# Substitutions in a minibinder against a bacterial amino-acid acetyltransferase

The target was a bacterial amino-acid acetyltransferase.

Target sequence: MTLTIRAARPGDLVAIQALLSSAGLPLQGVTEHLPHFHVAEQAGALLAVAGLEVYATGGLLRSVAVAEKVKGLGVGSNLVRRVLAQADEDRLPALYLLTTTAADYFPRFGFVRIDRGMLPPELNSSEELRGACPASAIVMRRSSSESVGGS

Starting binder sequence: DKFKWWATLEGGKLNLLVKPPGSKDWILIAANATPEEAKKAFLEVLSKYMSKEEAEEFFEKILKEVEEHYGQ

Folding the sequences together gives this model.
């Protein structure tokens, strides 16, 4: 069965929220930013989600979750890589994320830890940052490209 | 109008996605796969869109570009 990565659709919202809840991840801001979310699906089943909040000064990567049955198979990492590639195609100047538990995961995509004061002020309007993410969360910024593409 | 492709090569393992012409969806062809495994999956999927010979040529072009990008 073919696994596809695509932009989220309004009809995905319930399944996205279920996956995020089962992963213990916040739901704040998901509906507002859904057009910039991506999903991995197979045979109608949503297997992974990765979200992006887009601002003029950069993007906030958020809501990365993978269904338990497909963990360790590269589905989540390739979904993240596709989201990052889309951000590059859209010429976002930088990408950021906050994490409490996954700081060792994201360096493989070019993220490095930065001080929270280095976040662009515009990102402070994020519902996730204001209500869902603890002050102790590690802030990371993407610093490099790892991929190649063509047509 | 054309297939788009996107790839990484990490520790001899290939991640490969393709997007068929006119589609908004990316197909995950290979995740953390050897080039041999990736080629098999690529041909299986791409044969729906082109001849086997065309798909083989396309895969070899992709692999060459990826290997050159990652330091051949």
């Amino acid at each position: 069965m073919t696994l596809t990565i695509r932009a989220a659709r309004p009809g995905d919202l319930v399944a996205i929220q279920a996956l995020l809840s089962s992963a213990g991840l916040p739901l704040q801001g998901v509906t507002e930013h859904l057009p910039h979310f991506h999903v991995a699906e197979q045979a109608g089943a949503l297997l992974a989600v990765a979200g992006l909040e887009v601002y003029a000064t950069g993007g906030l990567l958020r809501s990365v979750a993978v269904a338990e049955k497909v963990k360790g198979l590269g589905v989540g990492s390739n979904l993240v890589r596709r989201v990052l590639a889309q951000a590059d195609e859209d010429r976002l100047p930088a990408l950021y994320l906050l994490t409490t538990t996954a700081a060792d995961y994201f360096p493989r995509f070019g993220f490095v830890r930065i001080d929270r004061g280095m976040l662009p002020p515009e990102l402070n309007s994020s519902e996730e940052l204001r209500g869902a993410c603890p002050a102790s969360a590690i802030v990371m910024r993407r610093s490099s490209s790892e991929s190649v593409g063509g047509s | 109008d054309k297939f788009k492709w996107w790839a990484t090569l990490e520790g001899g393992k290939l991640n490969l996605l393709v997007k068929p012409p006119g589609s908004k969806d990316w197909i995950l062809i290979a995740a953390n796969a050897t080039p041999e495994e990736a080629k098999k999956a690529f041909l299986e999927v791409l044969s729906k869109y082109m001849s086997k010979e065309e798909a083989e040529e396309f895969f070899e072009k992709i692999l060459k570009e990826v290997e050159e990008h990652y330091g051949q």

All structures and binding effects described here were predicted computationally, and none is an experimental result.

## 1. Phe3 to Leu and Leu17 to Trp

The mutant combining Phe3 to Leu with Leu17 to Trp severely underperformed the starting design in silico, with no reliable binding mode. Binder Phe3, in a loop, had only grazed target Gly150 and Ser151, while Leu17, in the second strand, lay against target Arg82. An indole may have crowded that helical residue, though the substitutions were not separated.

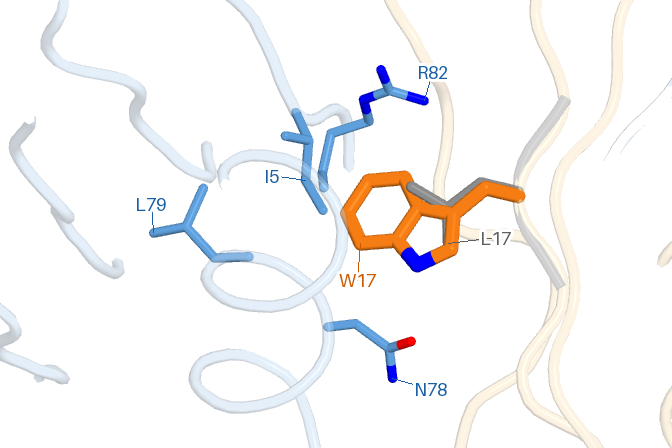
Leu17 to Trp overlaid on the earlier pose near target Ile5, Asn78, Leu79 and Arg82, with the old side chain gray, the new one orange and target residues blue. Throughout, dashed lines are the polar contacts of just the one model drawn; the text follows the consensus of the predictions, so the two can differ.

## 2. Leu17 to Tyr and Trp26 to Asp

Leu17 to Tyr with Trp26 to Asp was computed to be highly unfavorable. The complex could not be modelled dependably. Both original residues had touched target Arg82, and Trp26, in the third strand, also formed a backbone hydrogen bond with target Ile5. Aspartate offers little nonpolar surface and favors strands poorly, which may have contributed.

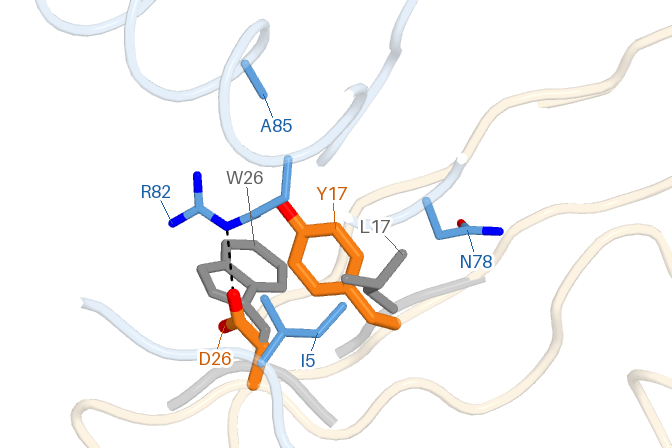
Leu17 to Tyr and Trp26 to Asp, with target Ile5, Asn78, Arg82 and Ala85.

## 3. Trp5 to Tyr and Val66 to Thr

With Trp5 to Tyr and Val66 to Thr, the binder greatly underperformed in silico and had no trustworthy placement. Trp5, in the first strand, had covered target Val148 through Gly150 and hydrogen-bonded to Gly150 backbone to backbone. Val66, in the second helix, also met target Val148. Both replacements added hydroxyls, plausibly disrupting this nonpolar cover.

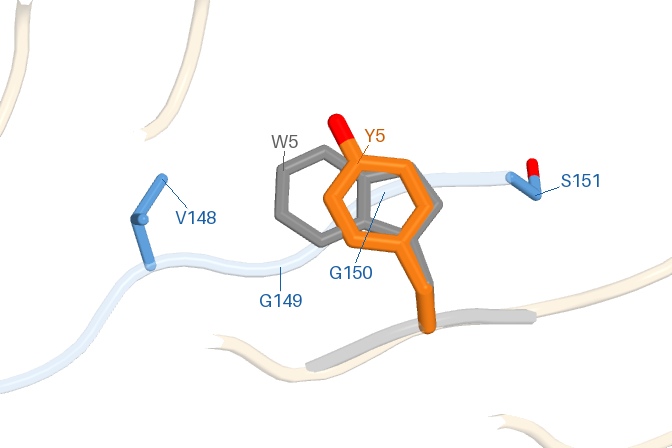
Trp5 to Tyr overlaid on the earlier pose beside target Val148 through Ser151.

## 4. Trp5 to Thr and Ala7 to Ile

Pairing Trp5 to Thr with Ala7 to Ile was also computed to be very unfavorable, leaving the pose uncertain. Binder Ala7 had paired its backbone with target Val148. Threonine probably could not span the target glycines as the indole had, and isoleucine may have crowded the paired strands.

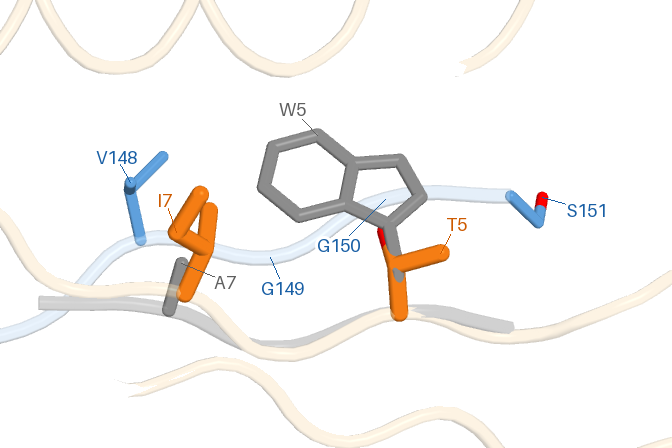
Trp5 to Thr and Ala7 to Ile overlaid on the earlier pose beside target Val148 through Ser151.

## 5. Ala33 to Leu and His69 to Tyr

The mutant carrying Ala33 to Leu and His69 to Tyr outperformed the starting design in silico and became the best design so far. Position 33, in the third strand, had no persistent target contact before or after. In the second helix, Tyr69 kept histidine's contact with target Val148, reached Ser147 and hydrogen-bonded to its backbone. The longer side chain may have helped, but so might Leu33, indirectly.

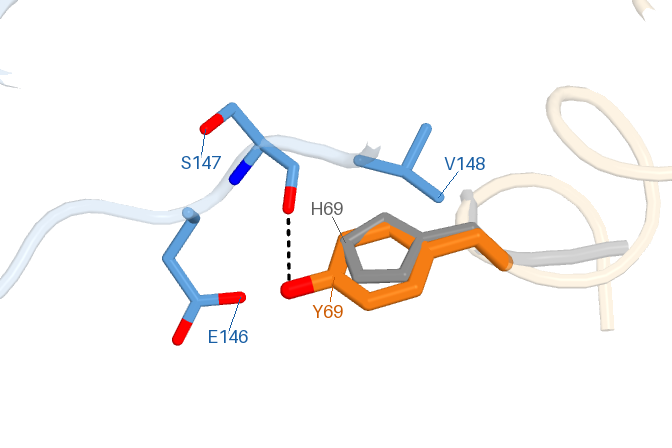
His69 to Tyr, with target Glu146, Ser147 and Val148.

## 6. Trp26 to Ile

Trp26 to Ile was computed to be roughly neutral and was not kept. Isoleucine preserved the backbone bond to target Ile5 and the contact with target Arg82, suggesting that a smaller nonpolar side chain sufficed. Elsewhere, binder Trp6 lost its packing against target Ala85 and Ser147, and Leu17 moved off target Ile5.

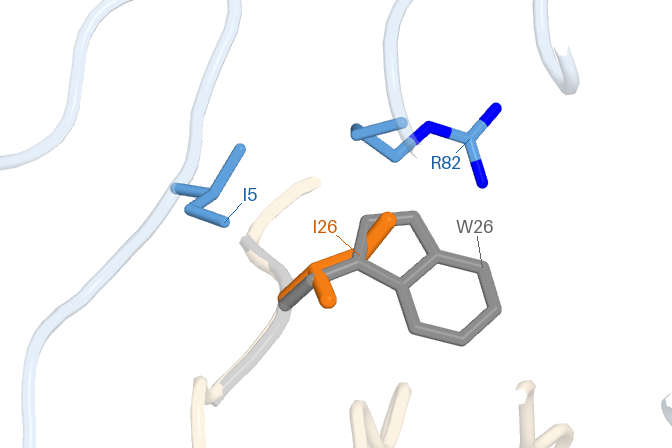
Trp26 to Ile, with target Ile5 and Arg82.

## 7. Asn15 to Gly and Leu17 to His

Asn15 to Gly together with Leu17 to His underperformed the best design so far by a wide margin in silico. No credible complex emerged. Asn15, in the second strand, had rested against target Asn78 and hydrogen-bonded to it. Glycine removed that side chain, while histidine put a polar ring where leucine had met target Ile5. Either could explain the loss.

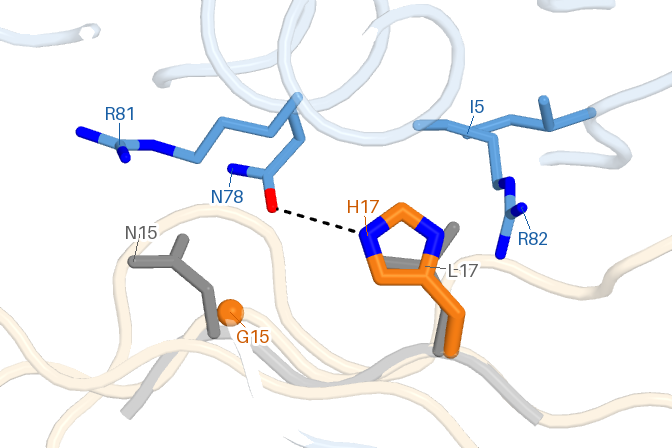
Asn15 to Gly and Leu17 to His, with target Ile5, Asn78, Arg81 and Arg82.

## 8. Lys4 to Gln and Trp5 to Phe

The combination of Lys4 to Gln and Trp5 to Phe was computed to be strongly unfavorable, and its position on the target was unresolved. Lys4, in the first strand, had only brushed target Gly150 and Ser151. Trp5 was therefore the likelier cause, its indole covering more of target Val148 through Gly150 than a phenyl ring could.

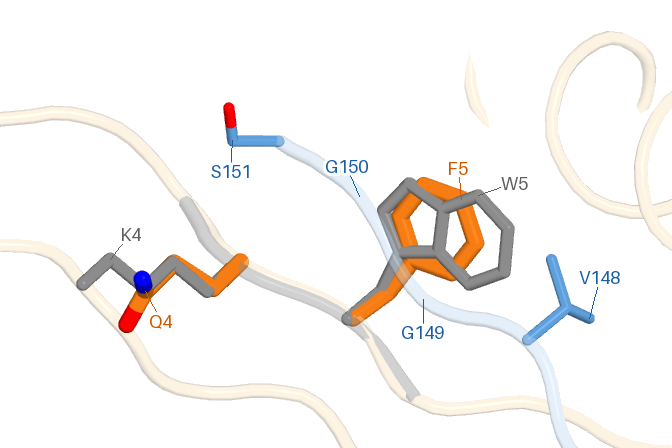
Lys4 to Gln and Trp5 to Phe overlaid on the earlier pose beside target Val148 through Ser151.

## 9. Trp6 to Thr

Trp6 to Thr greatly outperformed the best design so far in silico and was carried forward. This first-strand tryptophan had contacted target Arg81, Ala85 and Ser147, hydrogen-bonding to the serine, whereas threonine merely skimmed target Val148 and Gly149. Binder Asp25 gained contact with target Thr4, while Leu17 and Ile27 left target Ile5 and Thr2, respectively. These contacts did not explain the gain, but the indole may have been too bulky.

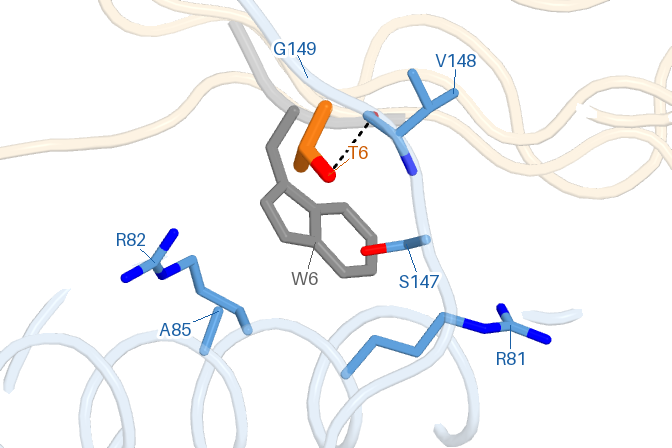
Trp6 to Thr, with target Arg81, Arg82, Ala85 and Ser147 through Gly149.

## 10. Ala7 to Val and Trp26 to Ile

Introducing Ala7 to Val and Trp26 to Ile was computed to be highly unfavorable. Both positions kept their target contacts. Binder Glu10 gained a salt bridge with target Arg81, while Leu17 and Asp25 lost contact with target Arg82 and Arg6, respectively. Because Ile26 had been tolerated in an earlier background, the branched Val7 was the more probable cause.

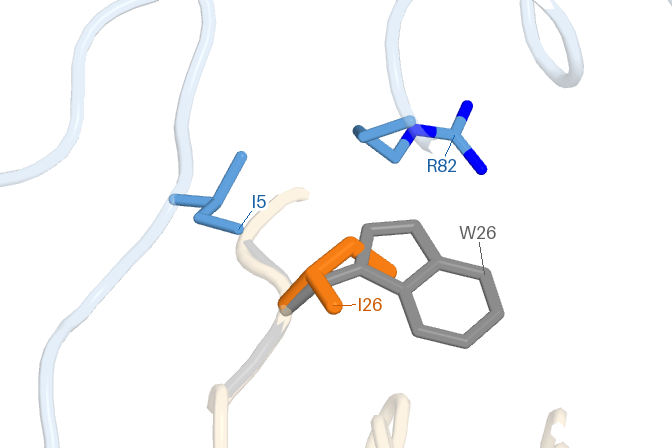
Trp26 to Ile, with target Ile5 and Arg82.

## 11. Thr6 to Leu and Lys19 to Arg

Thr6 to Leu with Lys19 to Arg outperformed the best design so far in silico, and both substitutions were retained. Leu6 regained contact with target Arg81, Ala85 and Ser147, perhaps filling the space without tryptophan's bulk. Position 19, in the second strand, made no lasting target contact as either residue, although an indirect contribution remained possible.

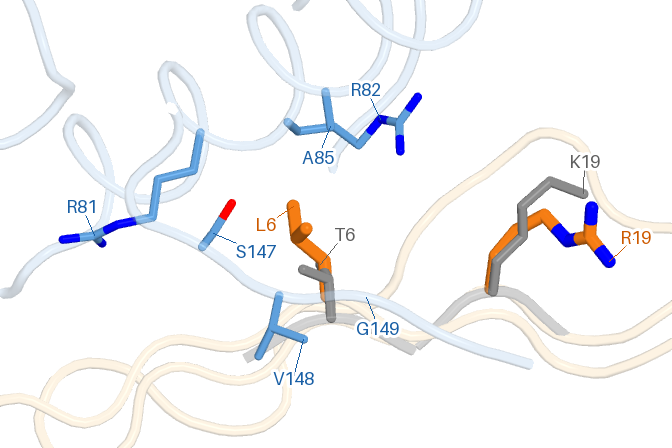
Thr6 to Leu and Lys19 to Arg, with target Arg81, Arg82, Ala85 and Ser147 through Gly149.

## 12. Ala7 to Ile and Asn32 to Phe

The mutant with Ala7 to Ile and Asn32 to Phe underperformed badly in silico. Ile7 kept the backbone bond to target Val148 and added side-chain contact. Phe32, in the third strand, settled against target Gly74, which asparagine had scarcely reached, and Trp26 gained packing against target Ile5. The added contacts did not explain the loss, though it again accompanied a branched residue at position 7.

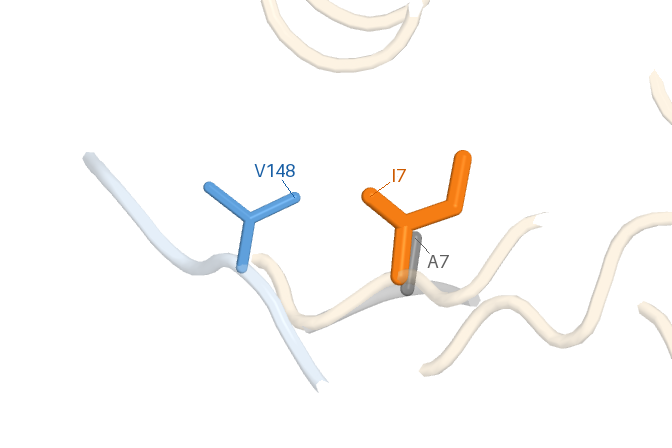
Ala7 to Ile, with target Val148.

## 13. Leu6 to Glu and Tyr69 to His

Leu6 to Glu plus Tyr69 to His performed on a par with the best design so far in silico and was not adopted. Glu6 exchanged leucine's packing for a salt bridge with target Arg82, possibly offset by repulsion from nearby target Glu89. His69 touched target Val148 as tyrosine had, and binder Asp25 gained a salt bridge with target Arg9.

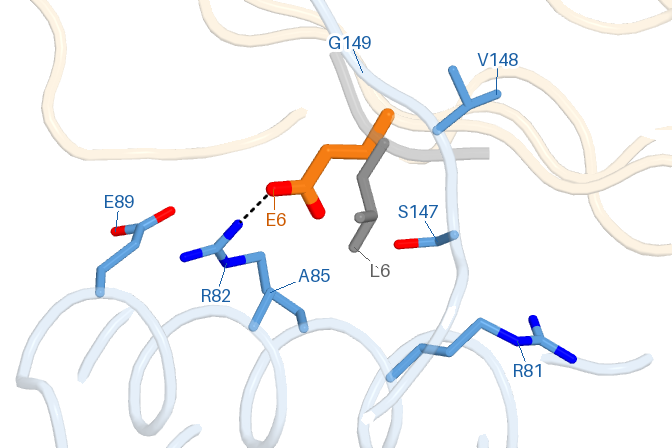
Leu6 to Glu, with target Arg81, Arg82, Ala85, Glu89 and Ser147 through Gly149.

## 14. Leu17 to Tyr and Ile27 to Tyr

Combining Leu17 to Tyr and Ile27 to Tyr was computed to be very unfavorable, with no dependable docking arrangement. Leu17 had sat against target Ile5 and Arg82, and Ile27, in the third strand, against target Thr2. The result fitted a site too tight for a ring at position 17, although Tyr27 could also have been responsible.

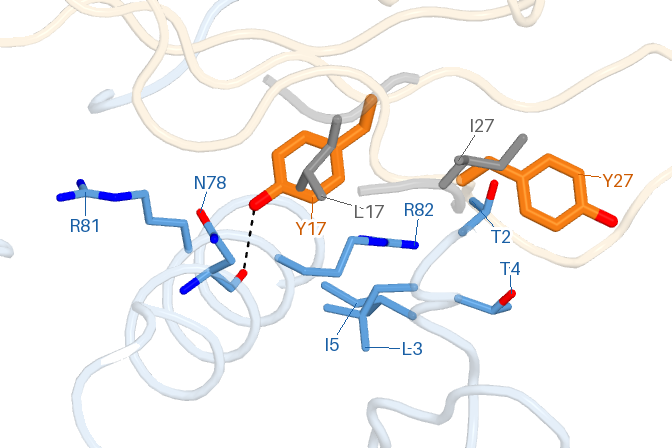
Leu17 to Tyr and Ile27 to Tyr, with target Thr2 through Ile5, Asn78, Arg81 and Arg82.

## 15. Asn15 to Leu and Tyr70 to Asn

A mutant bearing Asn15 to Leu and Tyr70 to Asn underperformed sharply in silico and could not be placed reliably. Leucine's side chain cannot reproduce the hydrogen bond to target Asn78. Asparagine was probably too short to replace the bond from Tyr70, in the second helix, to the backbone of target Glu146.

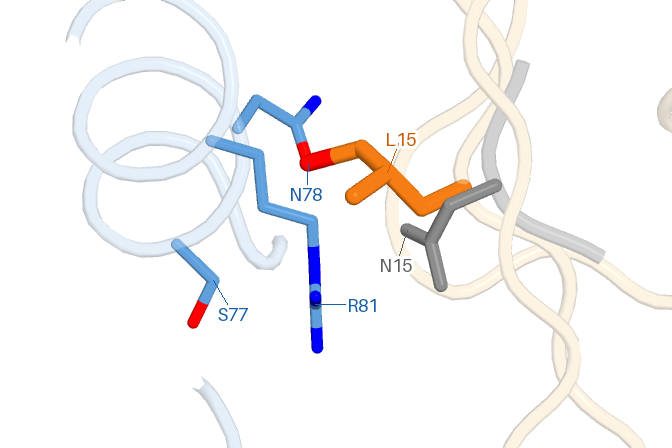
Asn15 to Leu, with target Ser77, Asn78 and Arg81.

## 16. Tyr69 to His

On its own, Tyr69 to His was computed to be essentially neutral, so tyrosine stayed. Both rings lay against target Val148, and Tyr69 no longer bonded to target Ser147 in this background. Tyrosine's hydroxyl thus appeared dispensable here, cautioning against crediting it with the gain in mutant 5.

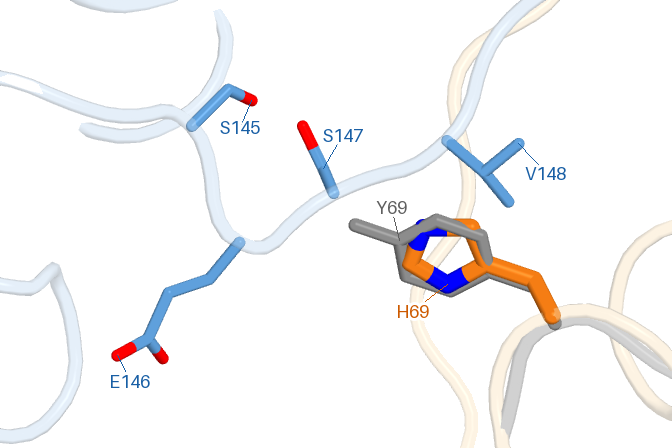
Tyr69 to His, with target Ser145 through Val148.

## 17. Lys4 to Phe

Lys4 to Phe roughly matched the best design so far in silico and was not retained. The ring leaned on target Ser151, which lysine had only grazed, while binder Asp25 lost contact with target Thr4. Covering the target's last residue apparently offered little.

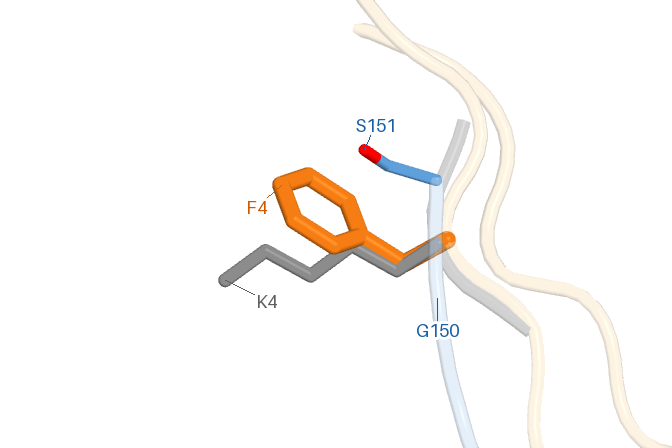
Lys4 to Phe, with target Gly150 and Ser151.

## Final design and predicted preferences

Mutant 11 was the best overall, differing from the start by Trp6 to Leu, Lys19 to Arg, Ala33 to Leu and His69 to Tyr. It far outperformed the starting design in silico, with a confidently predicted interface.

Final binder sequence: DKFKWLATLEGGKLNLLVRPPGSKDWILIAANLTPEEAKKAFLEVLSKYMSKEEAEEFFEKILKEVEEYYGQ

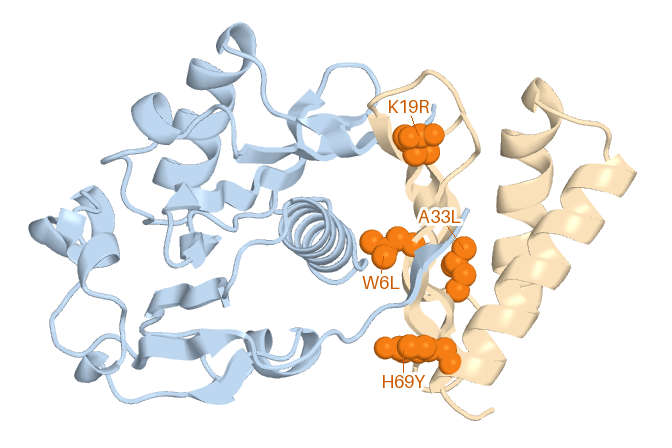
The final complex, with the target pale blue, the binder pale orange and side chains differing from the start as orange spheres.

The predictions favored a binder that paired backbones with two target strands: Trp5 and Ala7 with target Gly150 and Val148, and Trp26 and Leu28 with target Ile5 and Leu3. Binder Val66 and a ring at position 69 covered target Val148, and Tyr70 bonded to the backbone of target Glu146. Against the target helix, the models favored an amide at position 15 for Asn78 and leucine at 17 beside Arg82. Position 6 did best with residues smaller than tryptophan, with leucine or glutamate both suitable, while position 26 accepted isoleucine when changed alone.

The predictions argued against replacing Trp5 or Asn15, branching at position 7 and placing rings at position 17, although all of these were tested only alongside other substitutions. Overall, they favored side chains sized to their sites over additional contact.